User: The target is a polyketide cyclase from Pseudooceanicola: MGGFADTFVTRVPGQVPLSDYVAAFYTSPVFKAERLILRLAGHPSTDDDAIAVAQGTKDRFAIWRDPIRTQTELLMQEASGATASWFMVEPGSEETTLYFGSHVRPRADGSGMPFLFKVLAGFHNVYSHALLSAAARRLRAM
The starting nanobody, numbered sequentially like the target: QVQLVESGGGLVQPGRSLRLSCAASGYNISTHIMAWYRQAPGKQRELVASINDGGRTYYADSVKGRFTISRDNGKNTVYLQMNSLKPEDTAVYYCNVIALPYWGQGTQVTVSS

Expert: All structures and binding effects here are computed, not measured.

User: The first trial makes Asn52→Leu and Arg56→His in the binder's CDR2. Both old residues touch target Ile68, and Asn52 hydrogen-bonds to the backbone of target Arg69. Would the pair make predicted binding worse or better?

Expert: Far worse, by prediction, with no reliable pose. Leucine's side chain cannot hydrogen-bond, which may matter, though either substitution could be responsible.

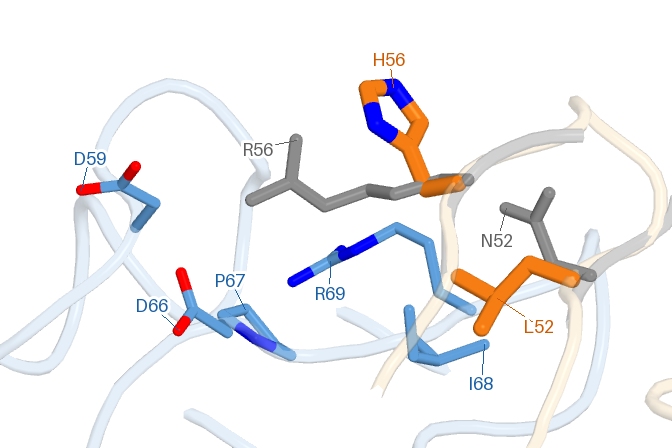
Asn52→Leu and Arg56→His overlaid on the earlier pose near target Ile68 and Arg69, with old side chains gray, new ones orange and target residues blue. In every panel, a dashed line is a polar contact in that particular model; the discussion ignores those that don't recur across predictions.

User: Binder Asp53, in CDR2, rests against target Thr70. Could Asp53→Leu cost some modelled grip?

Expert: Yes, the predicted grip loosens sharply, and no clear pose emerges. A greasy side chain may suit this polar spot poorly.

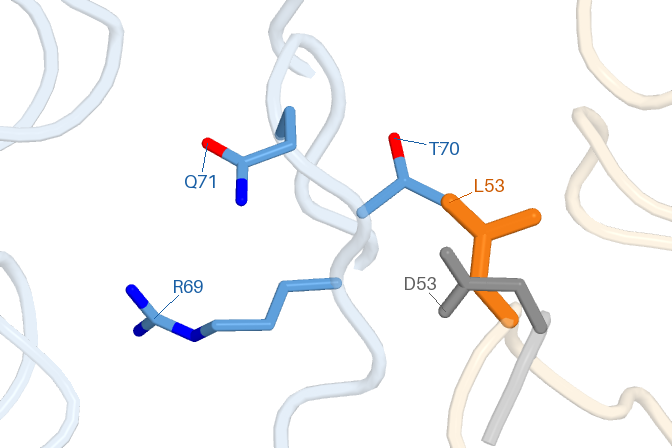
Asp53→Leu overlaid on the earlier pose near target Arg69 and Thr70.

User: Binder His32, in CDR1, grazes target Thr70 and Glu73, while Arg56 touches target Ile68. Is His32→Asn with Arg56→Trp predicted to bind weaker than the reference, the best design so far, or stronger?

Expert: Much weaker, most likely; the model finds no dependable placement. Tryptophan may be too bulky, but its effect cannot be separated from the asparagine's.

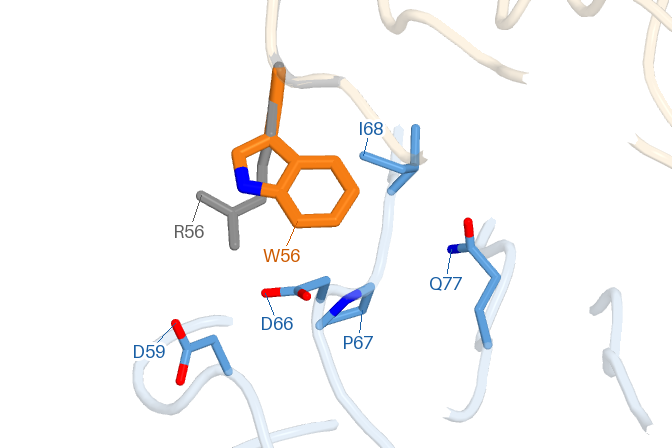
Arg56→Trp overlaid on the earlier pose near target Asp66 and Ile68.

User: Back at the contact with target Thr70, give the computed verdict on Asp53→Ser: tighter, looser or the same?

Expert: Far looser in the prediction, again without a settled pose. Serine is small and polar, so polarity alone seems insufficient. Aspartate's charge or shape may matter.

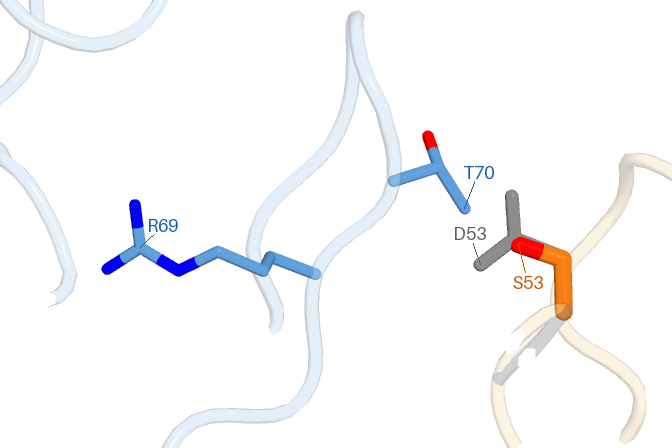
Asp53→Ser overlaid on the earlier pose near target Arg69 and Thr70.

User: Should I expect Asp53→Tyr with Thr57→Ser to boost binding? Asp53 meets target Thr70, and Thr57, also in CDR2, brushes target Ile68.

Expert: No, expect a steep decline, with no trustworthy pose. Given the other Asp53 variants, losing aspartate is the likelier cause.

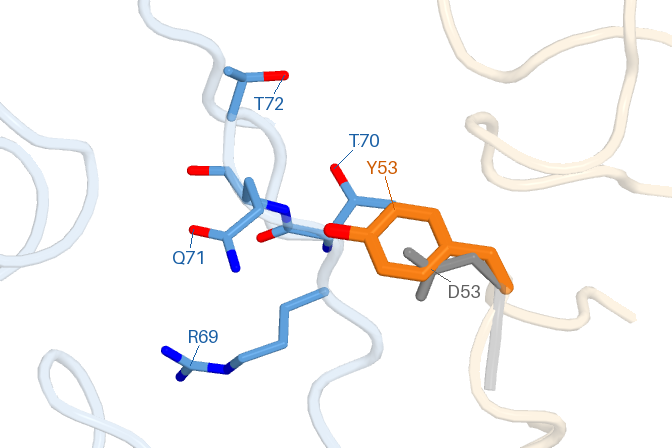
Asp53→Tyr overlaid on the earlier pose near target Thr70 and Gln71.

User: Binder Tyr58, in CDR2, lies against target Ile68 and Gln77. Hypothetically, would Tyr58→Pro make things worse or better?

Expert: Neither, as modelled. Proline keeps the Ile68 contact but loses Gln77, and binder Ile33 leaves target Thr70. The aromatic ring appears dispensable in this pose.

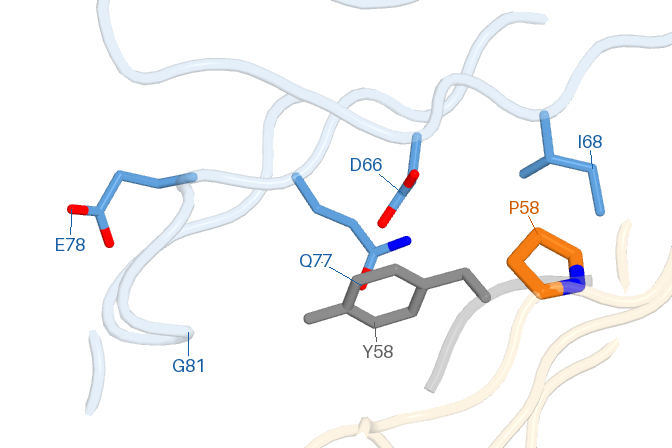
Tyr58→Pro near target Ile68 and Gln77.

User: Could Asn52→Val with Tyr58→Glu cost some predicted grip? Both old residues touch target Ile68; Asn52 also bonds to target Arg69's backbone, and Tyr58 meets target Gln77.

Expert: Yes, the computed grip loosens, leaving the pose uncertain. Valine cannot supply asparagine's hydrogen bond, and glutamate may be repelled by target Asp66. Either could contribute.

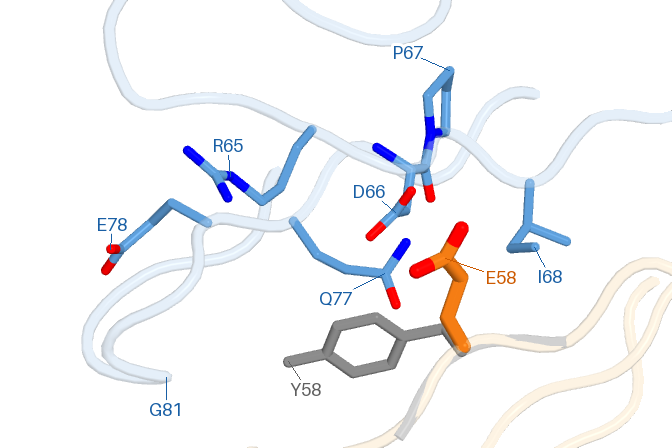
Tyr58→Glu overlaid on the earlier pose near target Asp66, Ile68 and Gln77.

User: Binder Thr57 only skims target Ile68. Is the Thr57→Ala variant expected to bind weaker or stronger?

Expert: Stronger, the prediction says, so it becomes the reference. Alanine skims Ile68 just as lightly, and the contacts do not explain the gain.

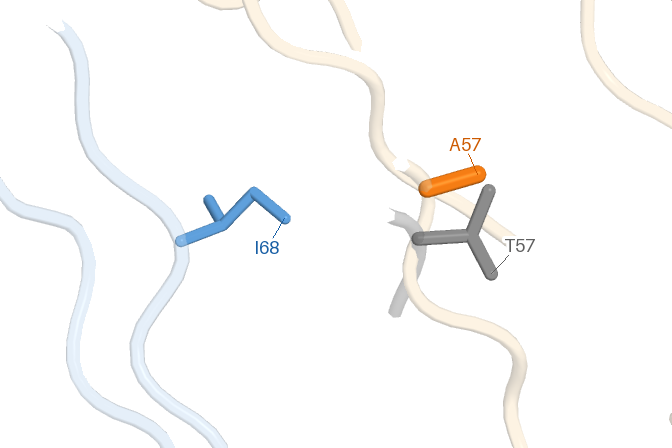
Thr57→Ala near target Ile68.

User: Binder Ile33, in CDR1, sits against target Ile68, Thr70, Glu73 and Leu75, and Arg56 against Ile68. What is the verdict on Ile33→Leu with Arg56→Lys?

Expert: Tighter, by prediction, and both carry forward. Leu33 touches target Ile68, Arg69, Thr70 and Glu73, with a backbone hydrogen bond to Glu73, while Lys56 grazes target Pro67 and Ile68. Binder Ala99 gains target Met88, though binder His32 loses a hydrogen bond to Glu73. The loops may seat better, but neither substitution can take sole credit.

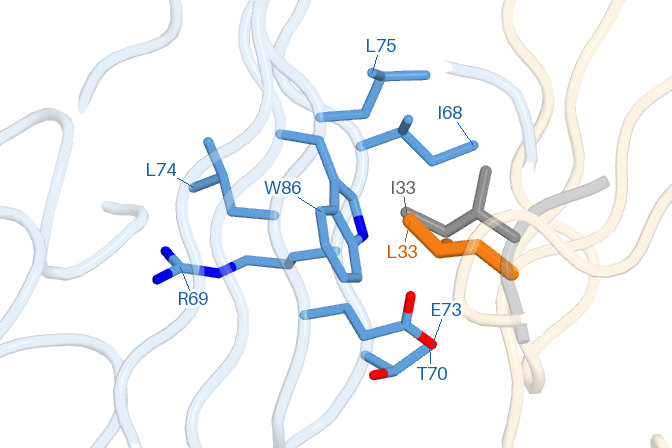
Ile33→Leu near target Ile68, Thr70 and Glu73.

User: Should I expect a boost from Leu33→Tyr with Ala99→Ile? Leu33 contacts target Ile68 to Thr70 plus Glu73, and Ala99, in CDR3, touches target Trp86 and Met88.

Expert: No, expect a large drop, with no convincing pose. Both side chains grow, so crowding at either site is plausible.

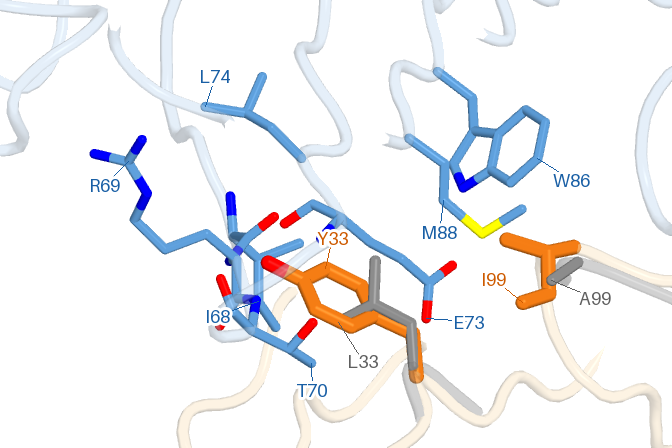
Leu33→Tyr and Ala99→Ile overlaid on the earlier pose near target Glu73, Trp86 and Met88.

User: Binder Thr31, in CDR1, brushes target Thr70 and Glu73, and Tyr58 now meets target Asp66 and Gln77. Would Thr31→Ser with Tyr58→His be worse or better?

Expert: Neither, in the model, so the reference stays. Both keep the same partners, probably because serine retains a hydroxyl and histidine a flat polar ring.

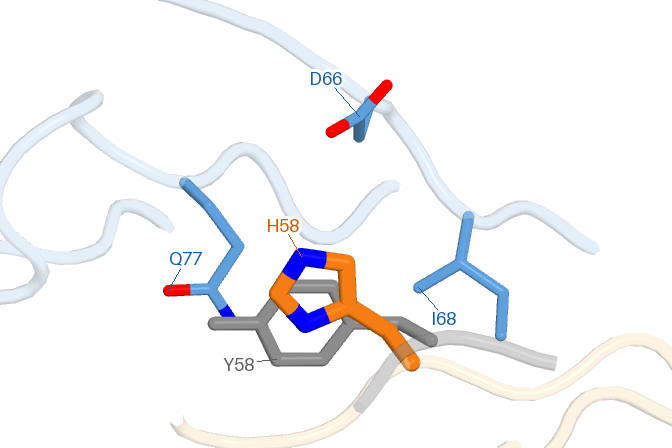
Tyr58→His near target Asp66 and Gln77.

User: Could Leu33→Ile with Asn52→Asp cost some computed grip? Both old residues contact target Ile68 and Arg69, and Leu33 also reaches target Thr70 and Glu73.

Expert: Yes, the predicted grip loosens greatly, and no firm pose remains. Isoleucine served at 33 earlier, so suspicion falls on aspartate, which lacks asparagine's hydrogen-bond donor.

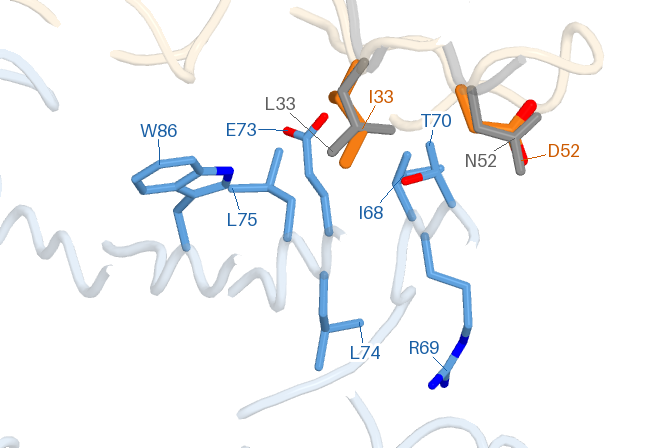
Leu33→Ile and Asn52→Asp near target Ile68, Arg69 and Glu73.

User: Binder Ile98, in CDR3, leans on target Phe4 and Trp86. Is the Ile98→Pro variant predicted to bind weaker or stronger?

Expert: Stronger, as modelled, making it the reference. The pose shifts: Pro98 touches target Trp86 and His103, binder His32 regains its bond to target Glu73, and binder Leu33 adds target Leu74 and Leu75. Proline may stiffen the loop in a shape that fits these strands.

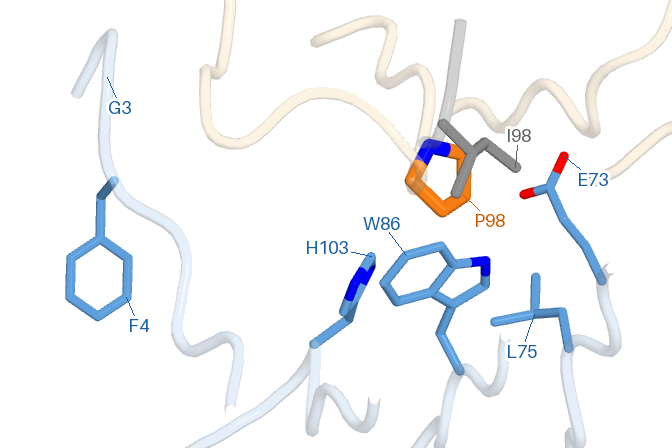
Ile98→Pro near target Phe4, Trp86 and His103.

User: Binder Ser50, in CDR2, hydrogen-bonds to target Gln77. Is the prediction for Ser50→Gly tighter, looser or the same?

Expert: Much looser, as computed. Glycine forfeits that bond and merely grazes target Ile68. Binder Leu47, Tyr58 and Asp61 also lose hydrogen bonds to the backbone of target Gly81, Glu78 and Ala79, respectively. The serine hydroxyl seems to hold this whole loop against the binder.

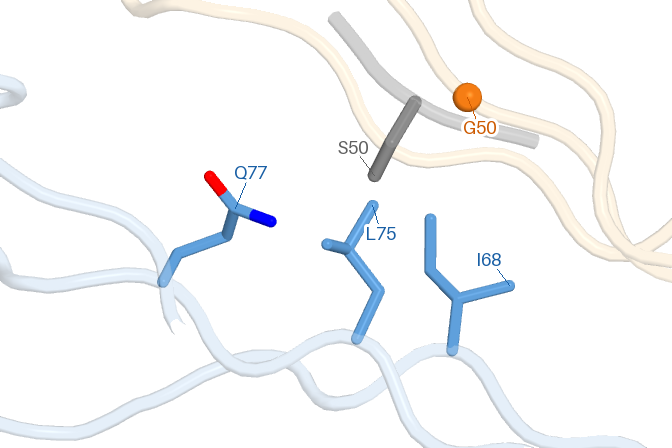
Ser50→Gly near target Ile68 and Gln77.

User: In CDR3, Asn96 hydrogen-bonds to target His103 and Tyr102 brushes target Gly3. Should I expect Asn96→Ser with Tyr102→Asn to boost binding?

Expert: No, expect no change; the reference stands. Ser96 grazes target Phe4, and Asn102 has no stable partner. A new salt bridge from binder Glu46 to target Arg105 may offset the lost bond.

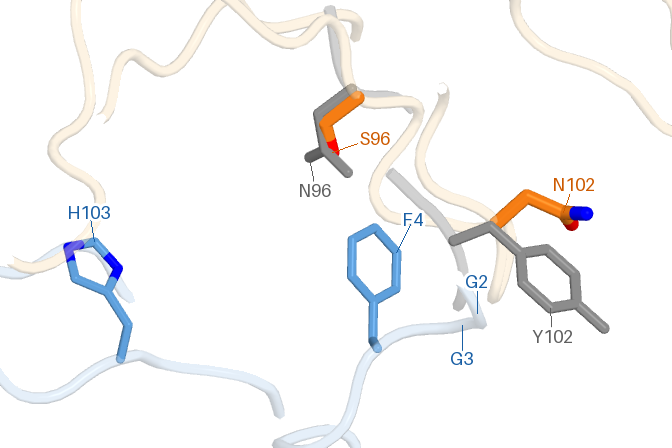
Asn96→Ser and Tyr102→Asn near target Gly3, Phe4 and His103.

User: Binder Leu33 contacts target Ile68 to Thr70 and Glu73 to Leu75, while Pro101, in CDR3, skims target Phe4 and Ala5. Would Leu33→Ile with Pro101→Gly be worse or better?

Expert: Better, by prediction, and both enter the reference. Ile33 keeps target Ile68, Glu73, Leu74 and Leu75 but drops the backbone bond to Glu73, and Gly101 makes no lasting contact. The contacts do not explain the gain; perhaps glycine lets CDR3 relax, but it is not tested alone.

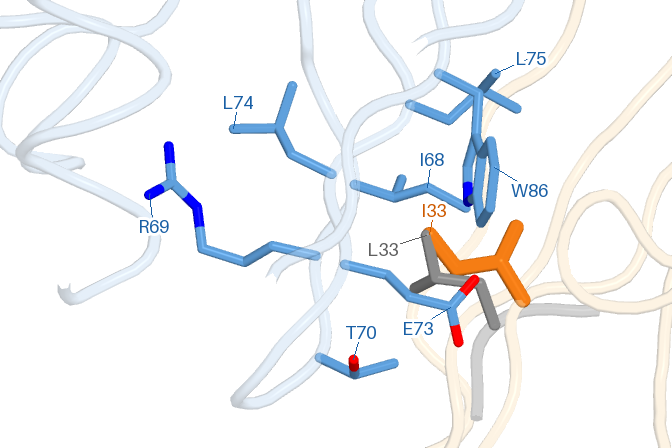
Leu33→Ile near target Ile68, Glu73, Leu74 and Leu75.

User: Binder Ala99 sits against target Trp86 and Met88. Could Ala99→Phe cost some predicted grip?

Expert: Yes, the modelled grip loosens badly. Phe99 leaves Met88 for target Ser85, Trp86, Gly101 and Ser102, with a backbone hydrogen bond to target Thr7. Binder Ser50 and Trp103 lose target Ile68 and Gly3, respectively. Despite some new contacts, the ring probably outgrows alanine's space and unseats the binder.

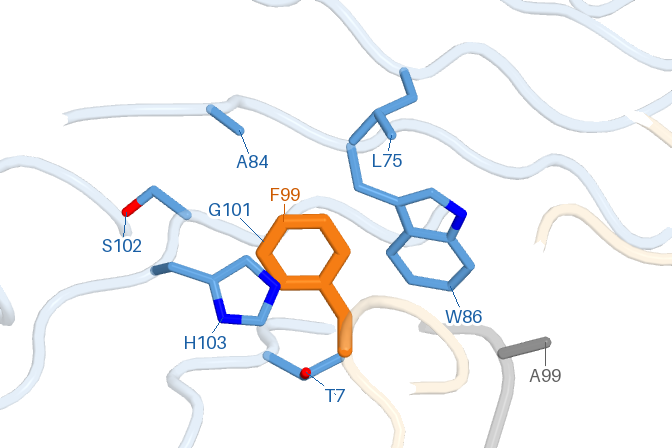
Ala99→Phe near target Trp86, Gly101 and Ser102, with the old binder overlaid on the new pose.

User: Binder His32 hydrogen-bonds to target Glu73. Is the His32→Arg variant expected to bind weaker or stronger?

Expert: Probably neither; the predictions are roughly equal, so the reference stays. Arginine forms a salt bridge with Glu73, and binder Ile33 gains a backbone bond to it, but binder Ser50 loses target Ile68. One polar link seems to replace another with little benefit.

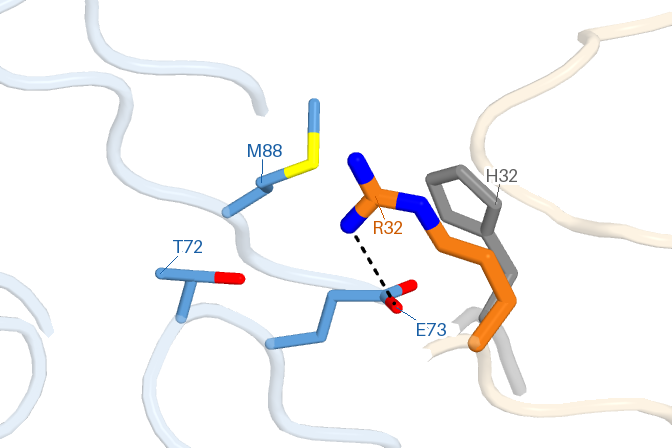
His32→Arg near target Glu73.

User: Which design is best overall, and what does this target want?

Expert: The best carries Arg56→Lys, Thr57→Ala, Ile98→Pro and Pro101→Gly, with position 33 back to isoleucine. It is predicted to bind far better than the start, in a confidently modelled pose: QVQLVESGGGLVQPGRSLRLSCAASGYNISTHIMAWYRQAPGKQRELVASINDGGKAYYADSVKGRFTISRDNGKNTVYLQMNSLKPEDTAVYYCNVPALGYWGQGTQVTVSS

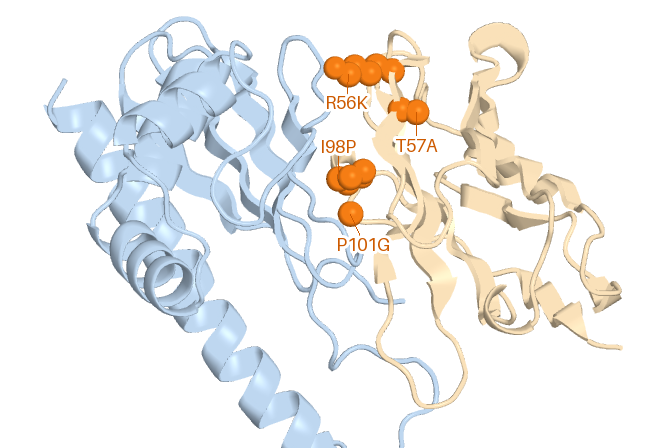
The final complex, with the target pale blue, the binder pale orange and side chains that differ from the start as orange spheres.

The predictions favor specific polar residues in CDR2: Ser50 bonding to target Gln77, Asn52 to target Arg69's backbone, and Asp53 against target Thr70. Every variant replacing one of these fares worse, though Asn52 never changes alone.

They also favor isoleucine or leucine at binder 33 against target Ile68, Leu74 and Leu75, and histidine or arginine at 32 for target Glu73. Compact Pro98 and Ala99 suit target Trp86, with Ala99 also reaching Met88. Alanine is preferred to threonine at binder 57, and 58 tolerates some variety. In the framework, Leu47 and Asp61 hold the target's Ala79 to Gly81 stretch, and Trp103 covers target Gly2 to Phe4.

They argue against replacing Ser50, Asn52 or Asp53, against bulk at binder 99, and, less certainly, against large rings at 33 and 56.